The target is the acetolactate synthase small subunit from Coriobacteriia, possibly a single domain of it.

Target sequence: MDKVLSVENFTLSIIVANRAGALSRVTGLFSRRGYNIDTLTVSPMVEDVTMSRIIMTSSGDEATRKQIIKQLDKLFDVKEVKLI

Starting nanobody, numbered sequentially along the chain: QVQLVESGGGSVQAGGSLRLSCAASGTISYILAYGWFRQAPGKEREGVAALNPHLDRTYYADSVKGRFTVSLDNAKNTVYLQMNSLKPEDTALYYCAAGLSISPRKRLTGPYDYWGQGTQVTVSA

Folding the sequences together gives this model.
Amino acid sequence: MDKVLSVENFTLSIIVANRAGALSRVTGLFSRRGYNIDTLTVSPMVEDVTMSRIIMTSSGDEATRKQIIKQLDKLFDVKEVKLI
Amino acid sequence: QVQLVESGGGSVQAGGSLRLSCAASGTISYILAYGWFRQAPGKEREGVAALNPHLDRTYYADSVKGRFTVSLDNAKNTVYLQMNSLKPEDTALYYCAAGLSISPRKRLTGPYDYWGQGTQVTVSA
């Protein structure tokens, strides 16, 4: 059964190095490409305080989601990307 | 949940070829990485090949580059490992793995969340 092929909400878990500028570089990816950020939460990781977890909800079609993941993969501060 | 079922293992002479298959089922739209691993007797398990569907990229261990090819058939949700020019040192139990995450610096090691039962490949001299 086909869903309407349109904008859907999705949530990403992104682990980044806890360095100055890392969050800015992640969010800048969205602003430069005109992607909306619906929600954003950032917390240091309990397991490794040198890293932070970003929980980000965004919206877009499947092509947009794939492009976002591709661009996050290119950022050197990004250690893990998970679709949740 | 994701289930992975490997097939295609067997015995071949050195220089031969085999094609391993890994059929994925369940909530597969969340899979961001597939990997093939192998473990020979007395050795630690090692990553052989990886495929990141969202990135259209594949990765290989140095020991298999040019001989092995990983691919994905989206229509069948099946990952293949084509193994050519097989050598006795390729003898191992081969596992398919799937991950819900990608780790840019750990393509061949993981982490991977789901694993198959393994299929034996035996290469005789």
């Amino acid at each position: 059964m086909d869903k309407v092929l349109s904008v859907e909400n999705f949530t990403l878990s992104i682990i980044v190095a806890n360095r100055a500028g890392a969050l800015s570089r992640v969010t800048g990816l969205f602003s430069r490409r005109g992607y909306n950020i619906d929600t954003l939460t950032v917390s240091p990781m309990v397991e490794d305080v040198t890293m932070s977890r970003i929980i980000m909800t965004s919206s877009g079609d499947e092509a947009t989601r794939k492009q976002i993941i591709k661009q996050l993969d290119k950022l050197f501060d990004v250690k893990e990307v998970k679709l949740i | 949940q994701v289930q992975l079922v490997e097939s295609g293992g067997g015995s071949v002479q050195a220089g031969g070829s085999l094609r391993l298959s890994c059929a994925a089922s369940g909530t597969i739209s969340y899979i961001l990485a597939y990997g093939w691993f192998r473990q020979a007797p007395g050795k630690e398990r090692e990553g052989v090949a990886a495929l990141n569907p969202h990135l259209d990229r594949t990765y290989y261990a140095d020991s298999v580059k040019g001989r092995f090819t990983v691919s994905l058939d989206n229509a069948k949700n099946t990952v293949y490992l084509q193994m050519n020019s097989l050598k006795p040192e390729d003898t191992a139990l081969y596992y398919c793995a799937a991950g819900l995450s990608i780790s840019p610096r750990k393509r061949l090691t993981g982490p991977y969340d789901y694993w198959g039962q393994g299929t034996q490949v035996t290469v005789s001299a």

All structures and binding outcomes here are computed predictions, not measurements.

The first trial makes the substitution His54Tyr in the nanobody's CDR2, where the histidine rests against Lys66 of a target helix. This is predicted to strengthen binding, and Tyr54 enters the parent sequence, the best design so far and the one on which the next trial builds. The tyrosine keeps the Lys66 contact and also reaches the target's Ile69, one helical turn along. Covering that hydrophobic side chain is the likely benefit.

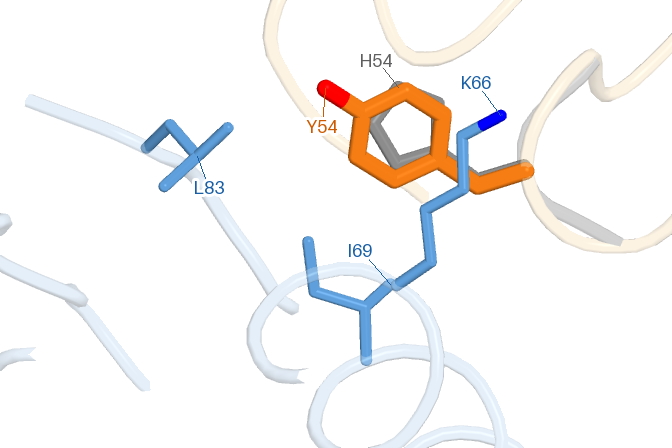
His54Tyr beside target Lys66, Ile69 and Leu83, with the old side chain in gray, the new one in orange and target residues in blue. In every panel, a dashed line is a polar contact in that particular model; some don't hold up in repeat predictions, and the text doesn't count them.

Trial 2 tries Ser103Asn in CDR3, where the serine only grazes the target's Lys79 and Glu80. Predicted affinity is essentially unchanged, so the parent sequence keeps serine. Asparagine lies just as loosely against the same pair, and its amide apparently finds no useful partner.

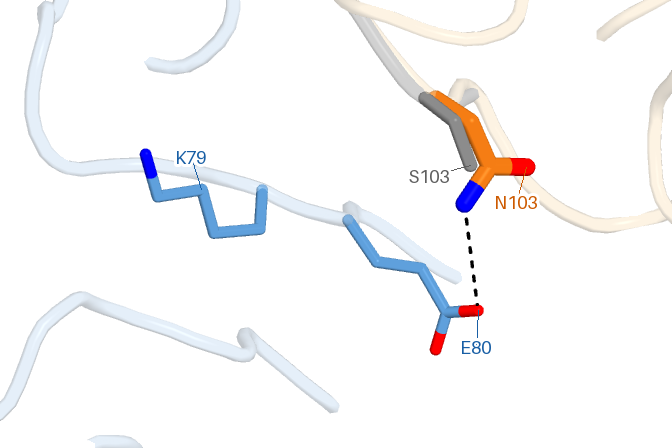
Ser103Asn with target Lys79 and Glu80.

In trial 3, Leu32Ile alters a CDR1 residue that leans on the target's Ile69. Predicted affinity decreases sharply, and leucine stays. The nanobody can no longer be placed reliably on the target, so there are no new contacts to inspect. Isoleucine branches closer to the backbone than leucine does, which may fit this spot less well.

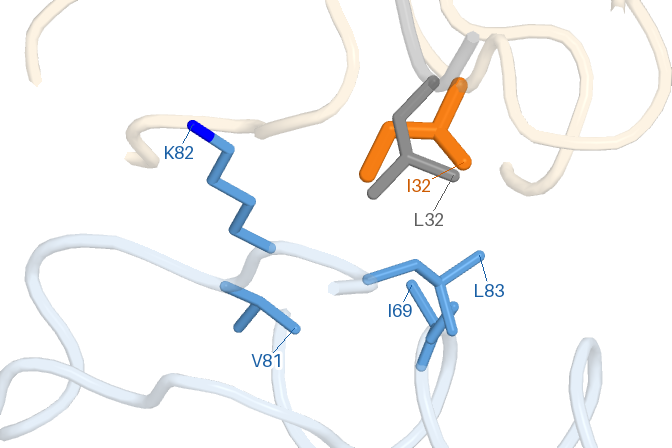
Leu32Ile with target Ile69, Val81, Lys82 and Leu83.

Trial 4 makes Ile102Tyr in CDR3, at a residue whose backbone hydrogen bonds to that of Val81 in a target strand. The substitution is predicted to impair binding and is dropped. Tyrosine keeps the backbone bond, and both touches and hydrogen bonds to target Asp73. Elsewhere, the nanobody's Tyr30 and Leu32 gain contacts with target Ile84 and Val81, respectively, and its Arg57 forms a salt bridge to Asp73. These additions do not explain the outcome, though accommodating the large ring may carry a cost.

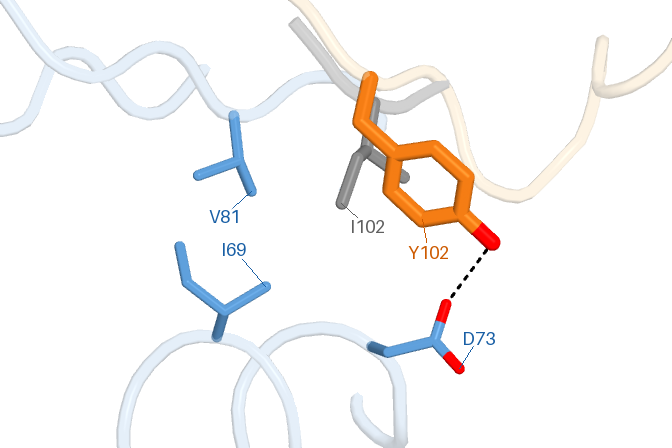
Ile102Tyr with target Ile69, Asp73 and Val81.

Trial 5 combines Ser29Thr with Ile102Pro. Ser29, in CDR1, has no consistent contact with the target, while Ile102 makes the backbone bond to target Val81. Together they are predicted to weaken binding greatly, and neither is kept. No dependable bound structure emerges. Proline is the natural suspect, since it lacks an amide hydrogen and restricts the backbone, both awkward for strand pairing, but the trial does not separate the two substitutions.

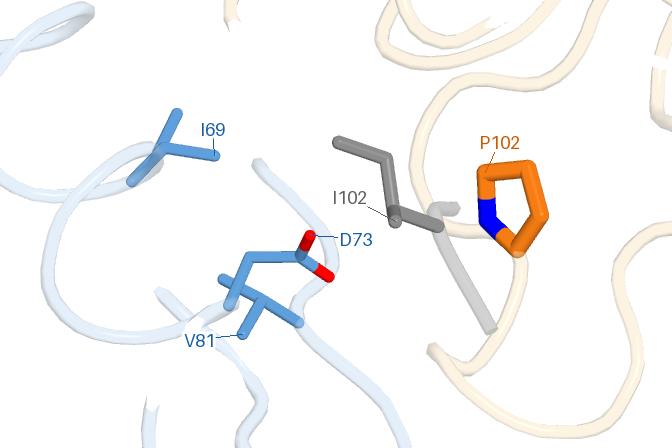
Ile102Pro with target Ile69, Asp73 and Val81.

Trial 6 makes two CDR3 substitutions, Leu100Phe and Arg105Gln. The leucine lies against target Lys82, and the arginine holds its positive charge near that of target Lys79. Predicted affinity increases, and both join the parent sequence. Phe100 still touches Lys82 and adds a backbone hydrogen bond to the main chain of target Leu83, while the neutral Gln105 only brushes Lys79. The nanobody's Tyr54 also gains a hydrogen bond to target Arg65. Longer strand pairing and relief of charge repulsion are both plausible reasons, and their shares cannot be told apart.

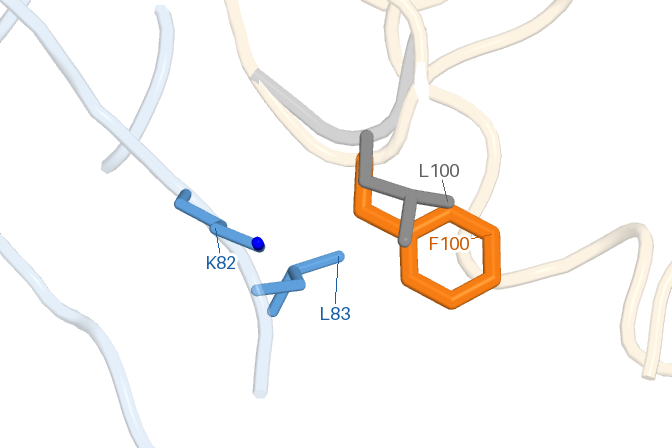
Leu100Phe with target Lys82 and Leu83.

Trial 7 repeats Ser103Asn in this new setting, with the serine still at the fringe of target Lys79 and Glu80. The substitution is predicted to be harmless but offers no gain, so it is left out. Asparagine makes only a glancing contact with Lys79, and the nanobody's Ile102 loses its contact with target Asp73. Neither polar side chain seems to contribute much at position 103.

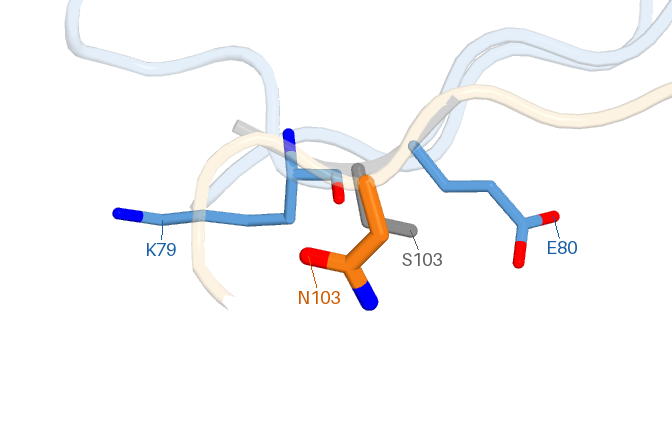
Ser103Asn beside the target's Lys79 and Glu80.

In trial 8, Phe100Asp replaces the ring that lies against target Lys82, at the residue whose backbone pairs with target Leu83. This is predicted to be very harmful, and phenylalanine remains. Aspartate preserves both interactions, but three others disappear: nanobody Leu32 with target Leu83, nanobody Tyr54 with target Arg65, and nanobody Ile102 with target Asp73. One might expect an acid to suit a neighboring lysine, yet no salt bridge appears. The position probably prefers a hydrophobic side chain, because partly burying an unpaired carboxylate is costly.

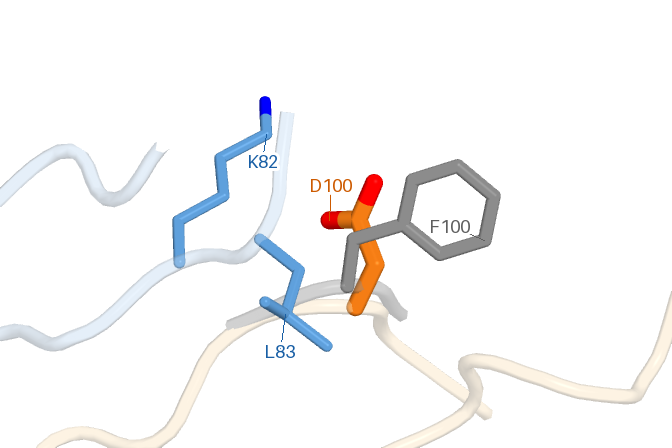
Phe100Asp with target Lys82 and Leu83.

Trial 9 introduces Ser29Tyr, where the serine now just skims target Leu83. Predicted affinity holds about level, and the parent sequence is unchanged. Tyrosine lies against target Arg65 and hydrogen bonds to it. The nanobody's Tyr54 also settles against Arg65, its Asp56 forms a salt bridge with target Lys70, and its Ile102 packs with target Val81, while its Ser101 loses contact with target Lys82. The interface looks richer, but the extra contacts bring no net predicted benefit.

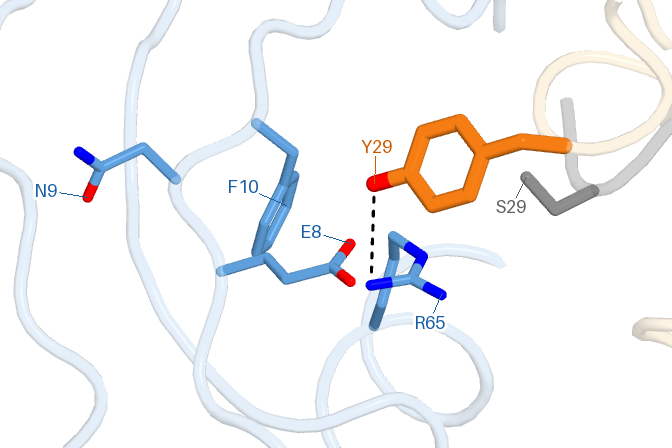
Ser29Tyr with target Glu8, Asn9, Phe10 and Arg65.

Trial 10 makes Pro104Lys in CDR3, where the proline sits against target Lys79. The substitution is predicted to improve binding and is carried forward. Lys104 hydrogen bonds to the backbone of target Asp73, Leu75 and Val78, lies against Asp73 and Lys79, and pairs its own backbone with that of Lys79. The target helix ends here, and carbonyl oxygens exposed at a helix end and in the following loop are good partners for an ammonium group. The gain probably comes from this capping, perhaps helped by the backbone amide hydrogen that proline lacked. It comes despite the nanobody's Phe100 and Ile102 losing their respective contacts with target Lys82 and Asp73.

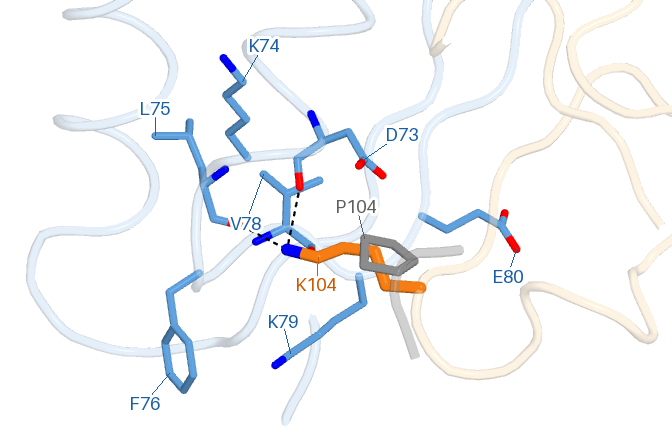
Pro104Lys with target residues including Asp73, Leu75, Val78 and Lys79.

Trial 11 pairs Tyr30Gly with Leu32Tyr in CDR1. Both original residues touch target Leu83, and Leu32 also touches target Ile69. A large decrease in predicted affinity follows, and the pair is discarded. The modelled complex is too uncertain to show contacts. Glycine removes a packing ring and loosens the loop, while tyrosine may crowd the space that leucine fills, so either or both could be responsible.

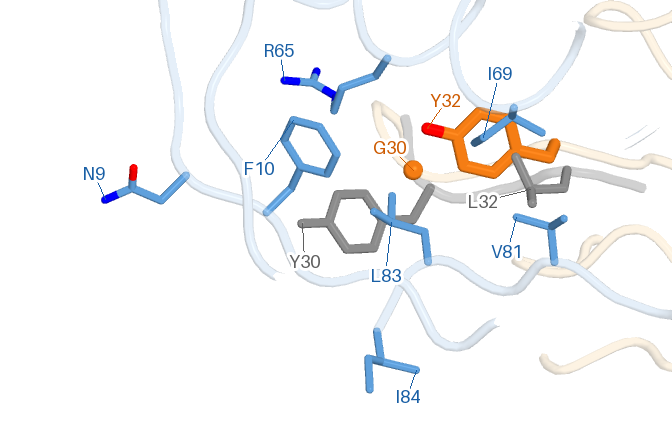
Tyr30Gly and Leu32Tyr with target residues including Ile69, Val81, Leu83 and Ile84.

Trial 12 combines Leu32Ile with Asp113Asn. Leu32 contacts target Ile69 and Leu83, and Asp113, in CDR3, comes only marginally within reach of target Lys82. The pair is predicted to weaken binding and is not adopted. Ile32 retains both hydrophobic partners, whereas Asn113 has no lasting contact. The nanobody's Tyr54 and Ile102 gain packing with target Leu83 and Asp73, respectively, but its Ser101 and Lys104 lose packing with target Glu80 and Lys79. A poorer fit of isoleucine would agree with trial 3, although removing a negative charge near Lys82 may also matter.

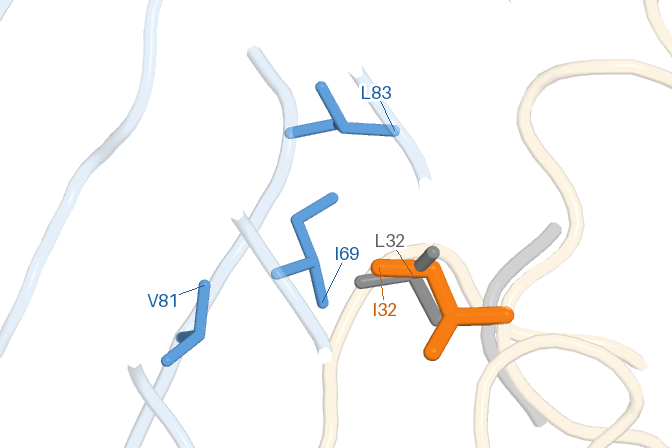
Leu32Ile with target Ile69, Val81 and Leu83.

In trial 13, Tyr54Leu replaces a residue that hydrogen bonds to target Arg65 and spreads across Arg65, Lys66 and Ile69. The predicted effect is neutral, and tyrosine stays. Leucine touches target Lys66, Ile69 and Lys70. Meanwhile, nanobody Ser29 gains a backbone hydrogen bond with Arg65, nanobody Phe100 packs against target Leu83, and nanobody Leu55 loses Lys70. The aromatic ring and its hydrogen bond appear dispensable, though these rearrangements may compensate.

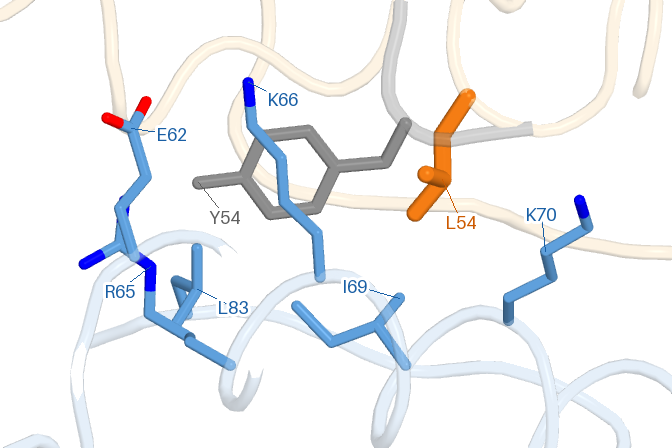
Tyr54Leu with target residues including Arg65, Lys66, Ile69 and Lys70.

Trial 14 tries Tyr54Lys, replacing the same contacts with target Arg65, Lys66 and Ile69. Again predicted affinity hardly moves, and the parent sequence keeps Tyr54. Lysine gives up Arg65 but lies along Lys66 and Ile69, presumably using its aliphatic stem. Tyrosine, leucine and lysine all reach Ile69, which the starting histidine does not, so that contact is the likeliest requirement here.

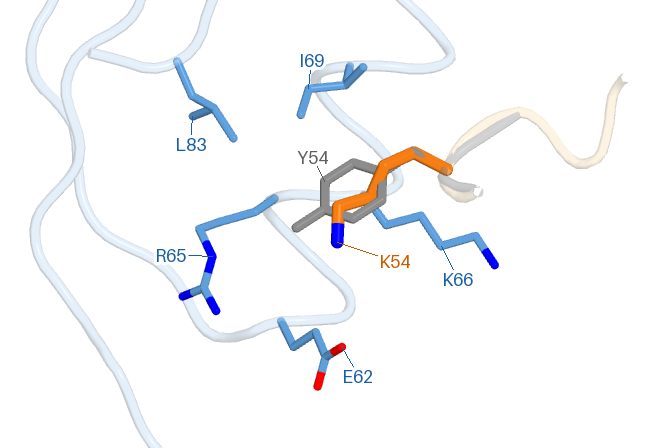
Tyr54Lys with target residues including Arg65, Lys66 and Ile69.

Trial 15 makes Ser29Leu in CDR1 and Arg57Glu in CDR2. The serine lightly touches target Arg65, and the arginine is similarly peripheral to target Asp73. The combination is predicted to be harmful and is set aside. Leu29 merely grazes target Glu62, Arg65 and Leu83, and Glu57 has no stable partner. Nanobody Phe100 regains target Lys82, while nanobody Lys104 loses its packing with target Lys79. Reversing a charge near Asp73 could be unfavorable, as could added bulk at position 29, but neither is isolated.

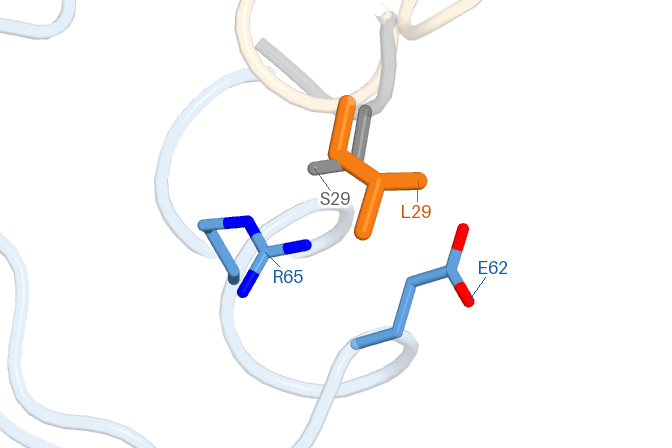
Ser29Leu with target Glu62 and Arg65.

Trial 16 applies Ser29Tyr to the parent sequence that now carries Lys104, with the serine just within reach of target Arg65. Predicted affinity decreases, so serine is retained. As in trial 9, tyrosine touches and hydrogen bonds to Arg65, and here nanobody Phe100 also recovers target Lys82. The contacts do not account for the loss, but the comparison shows that a substitution predicted to be harmless in one background can be unfavorable in another.

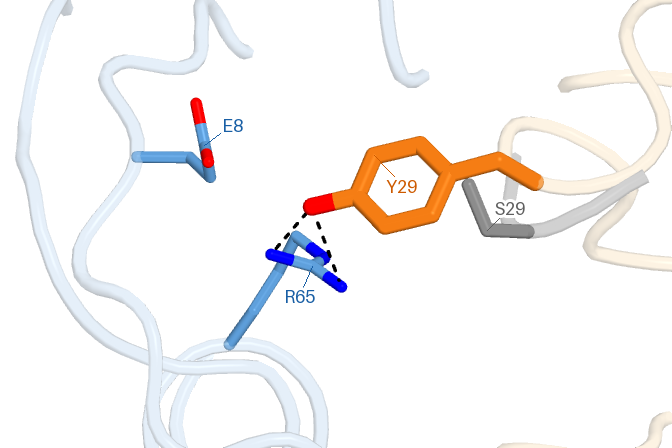
Ser29Tyr with target Glu8 and Arg65.

The best design overall is the one from trial 10, carrying His54Tyr, Leu100Phe, Pro104Lys and Arg105Gln. It is predicted to bind far more strongly than the starting nanobody, and its interface is modelled with confidence.

Final sequence: QVQLVESGGGSVQAGGSLRLSCAASGTISYILAYGWFRQAPGKEREGVAALNPYLDRTYYADSVKGRFTVSLDNAKNTVYLQMNSLKPEDTALYYCAAGFSISKQKRLTGPYDYWGQGTQVTVSA

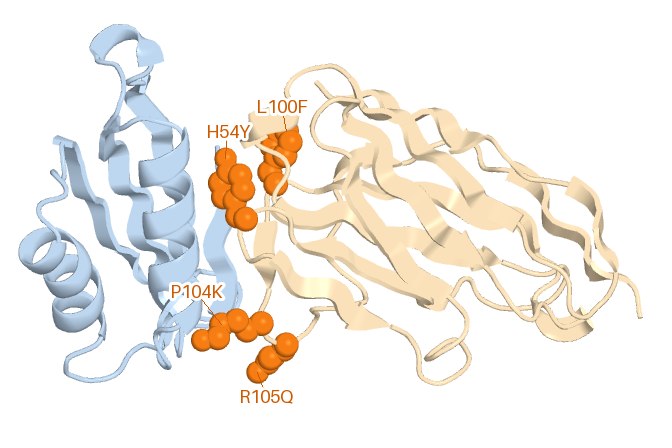
The final complex, with the target in pale blue, the nanobody in pale orange and the side chains that differ from the start as orange spheres.

Against this target, the predictions favor a CDR3 that runs along the target strand, with nanobody positions 100, 102 and 104 pairing backbone to backbone with target Leu83, Val81 and Lys79. They favor a hydrophobic residue such as phenylalanine at 100, isoleucine at 102, and a lysine at 104 that reaches the target backbone at the end of the helix. A neutral residue at 105 avoids a like charge beside target Lys79, although its predicted benefit is seen only together with Phe100. In support, nanobody Ser101 lies against target Glu80 and Lys82, and nanobody Arg107 forms a salt bridge with target Asp73.

In CDR1, the predictions favor keeping Tyr30 and Leu32 on the hydrophobic surface formed by target Leu83 and Ile69. In CDR2, position 54 does best with a side chain that spans target Lys66 and Ile69, and tyrosine, leucine and lysine serve about equally. Beside it, nanobody Leu55 covers target Lys70 and Asp73, and nanobody Asp56 pairs with target Lys66.

The predictions argue against aspartate at nanobody position 100, tyrosine at 102 and even the conservative isoleucine at 32. Proline at 102, glycine at 30, tyrosine at 32 and glutamate at 57 are also suspect, though each appears only alongside another substitution. Larger side chains at the peripheral positions 29 and 103 bring no predicted gain, even where they add contacts.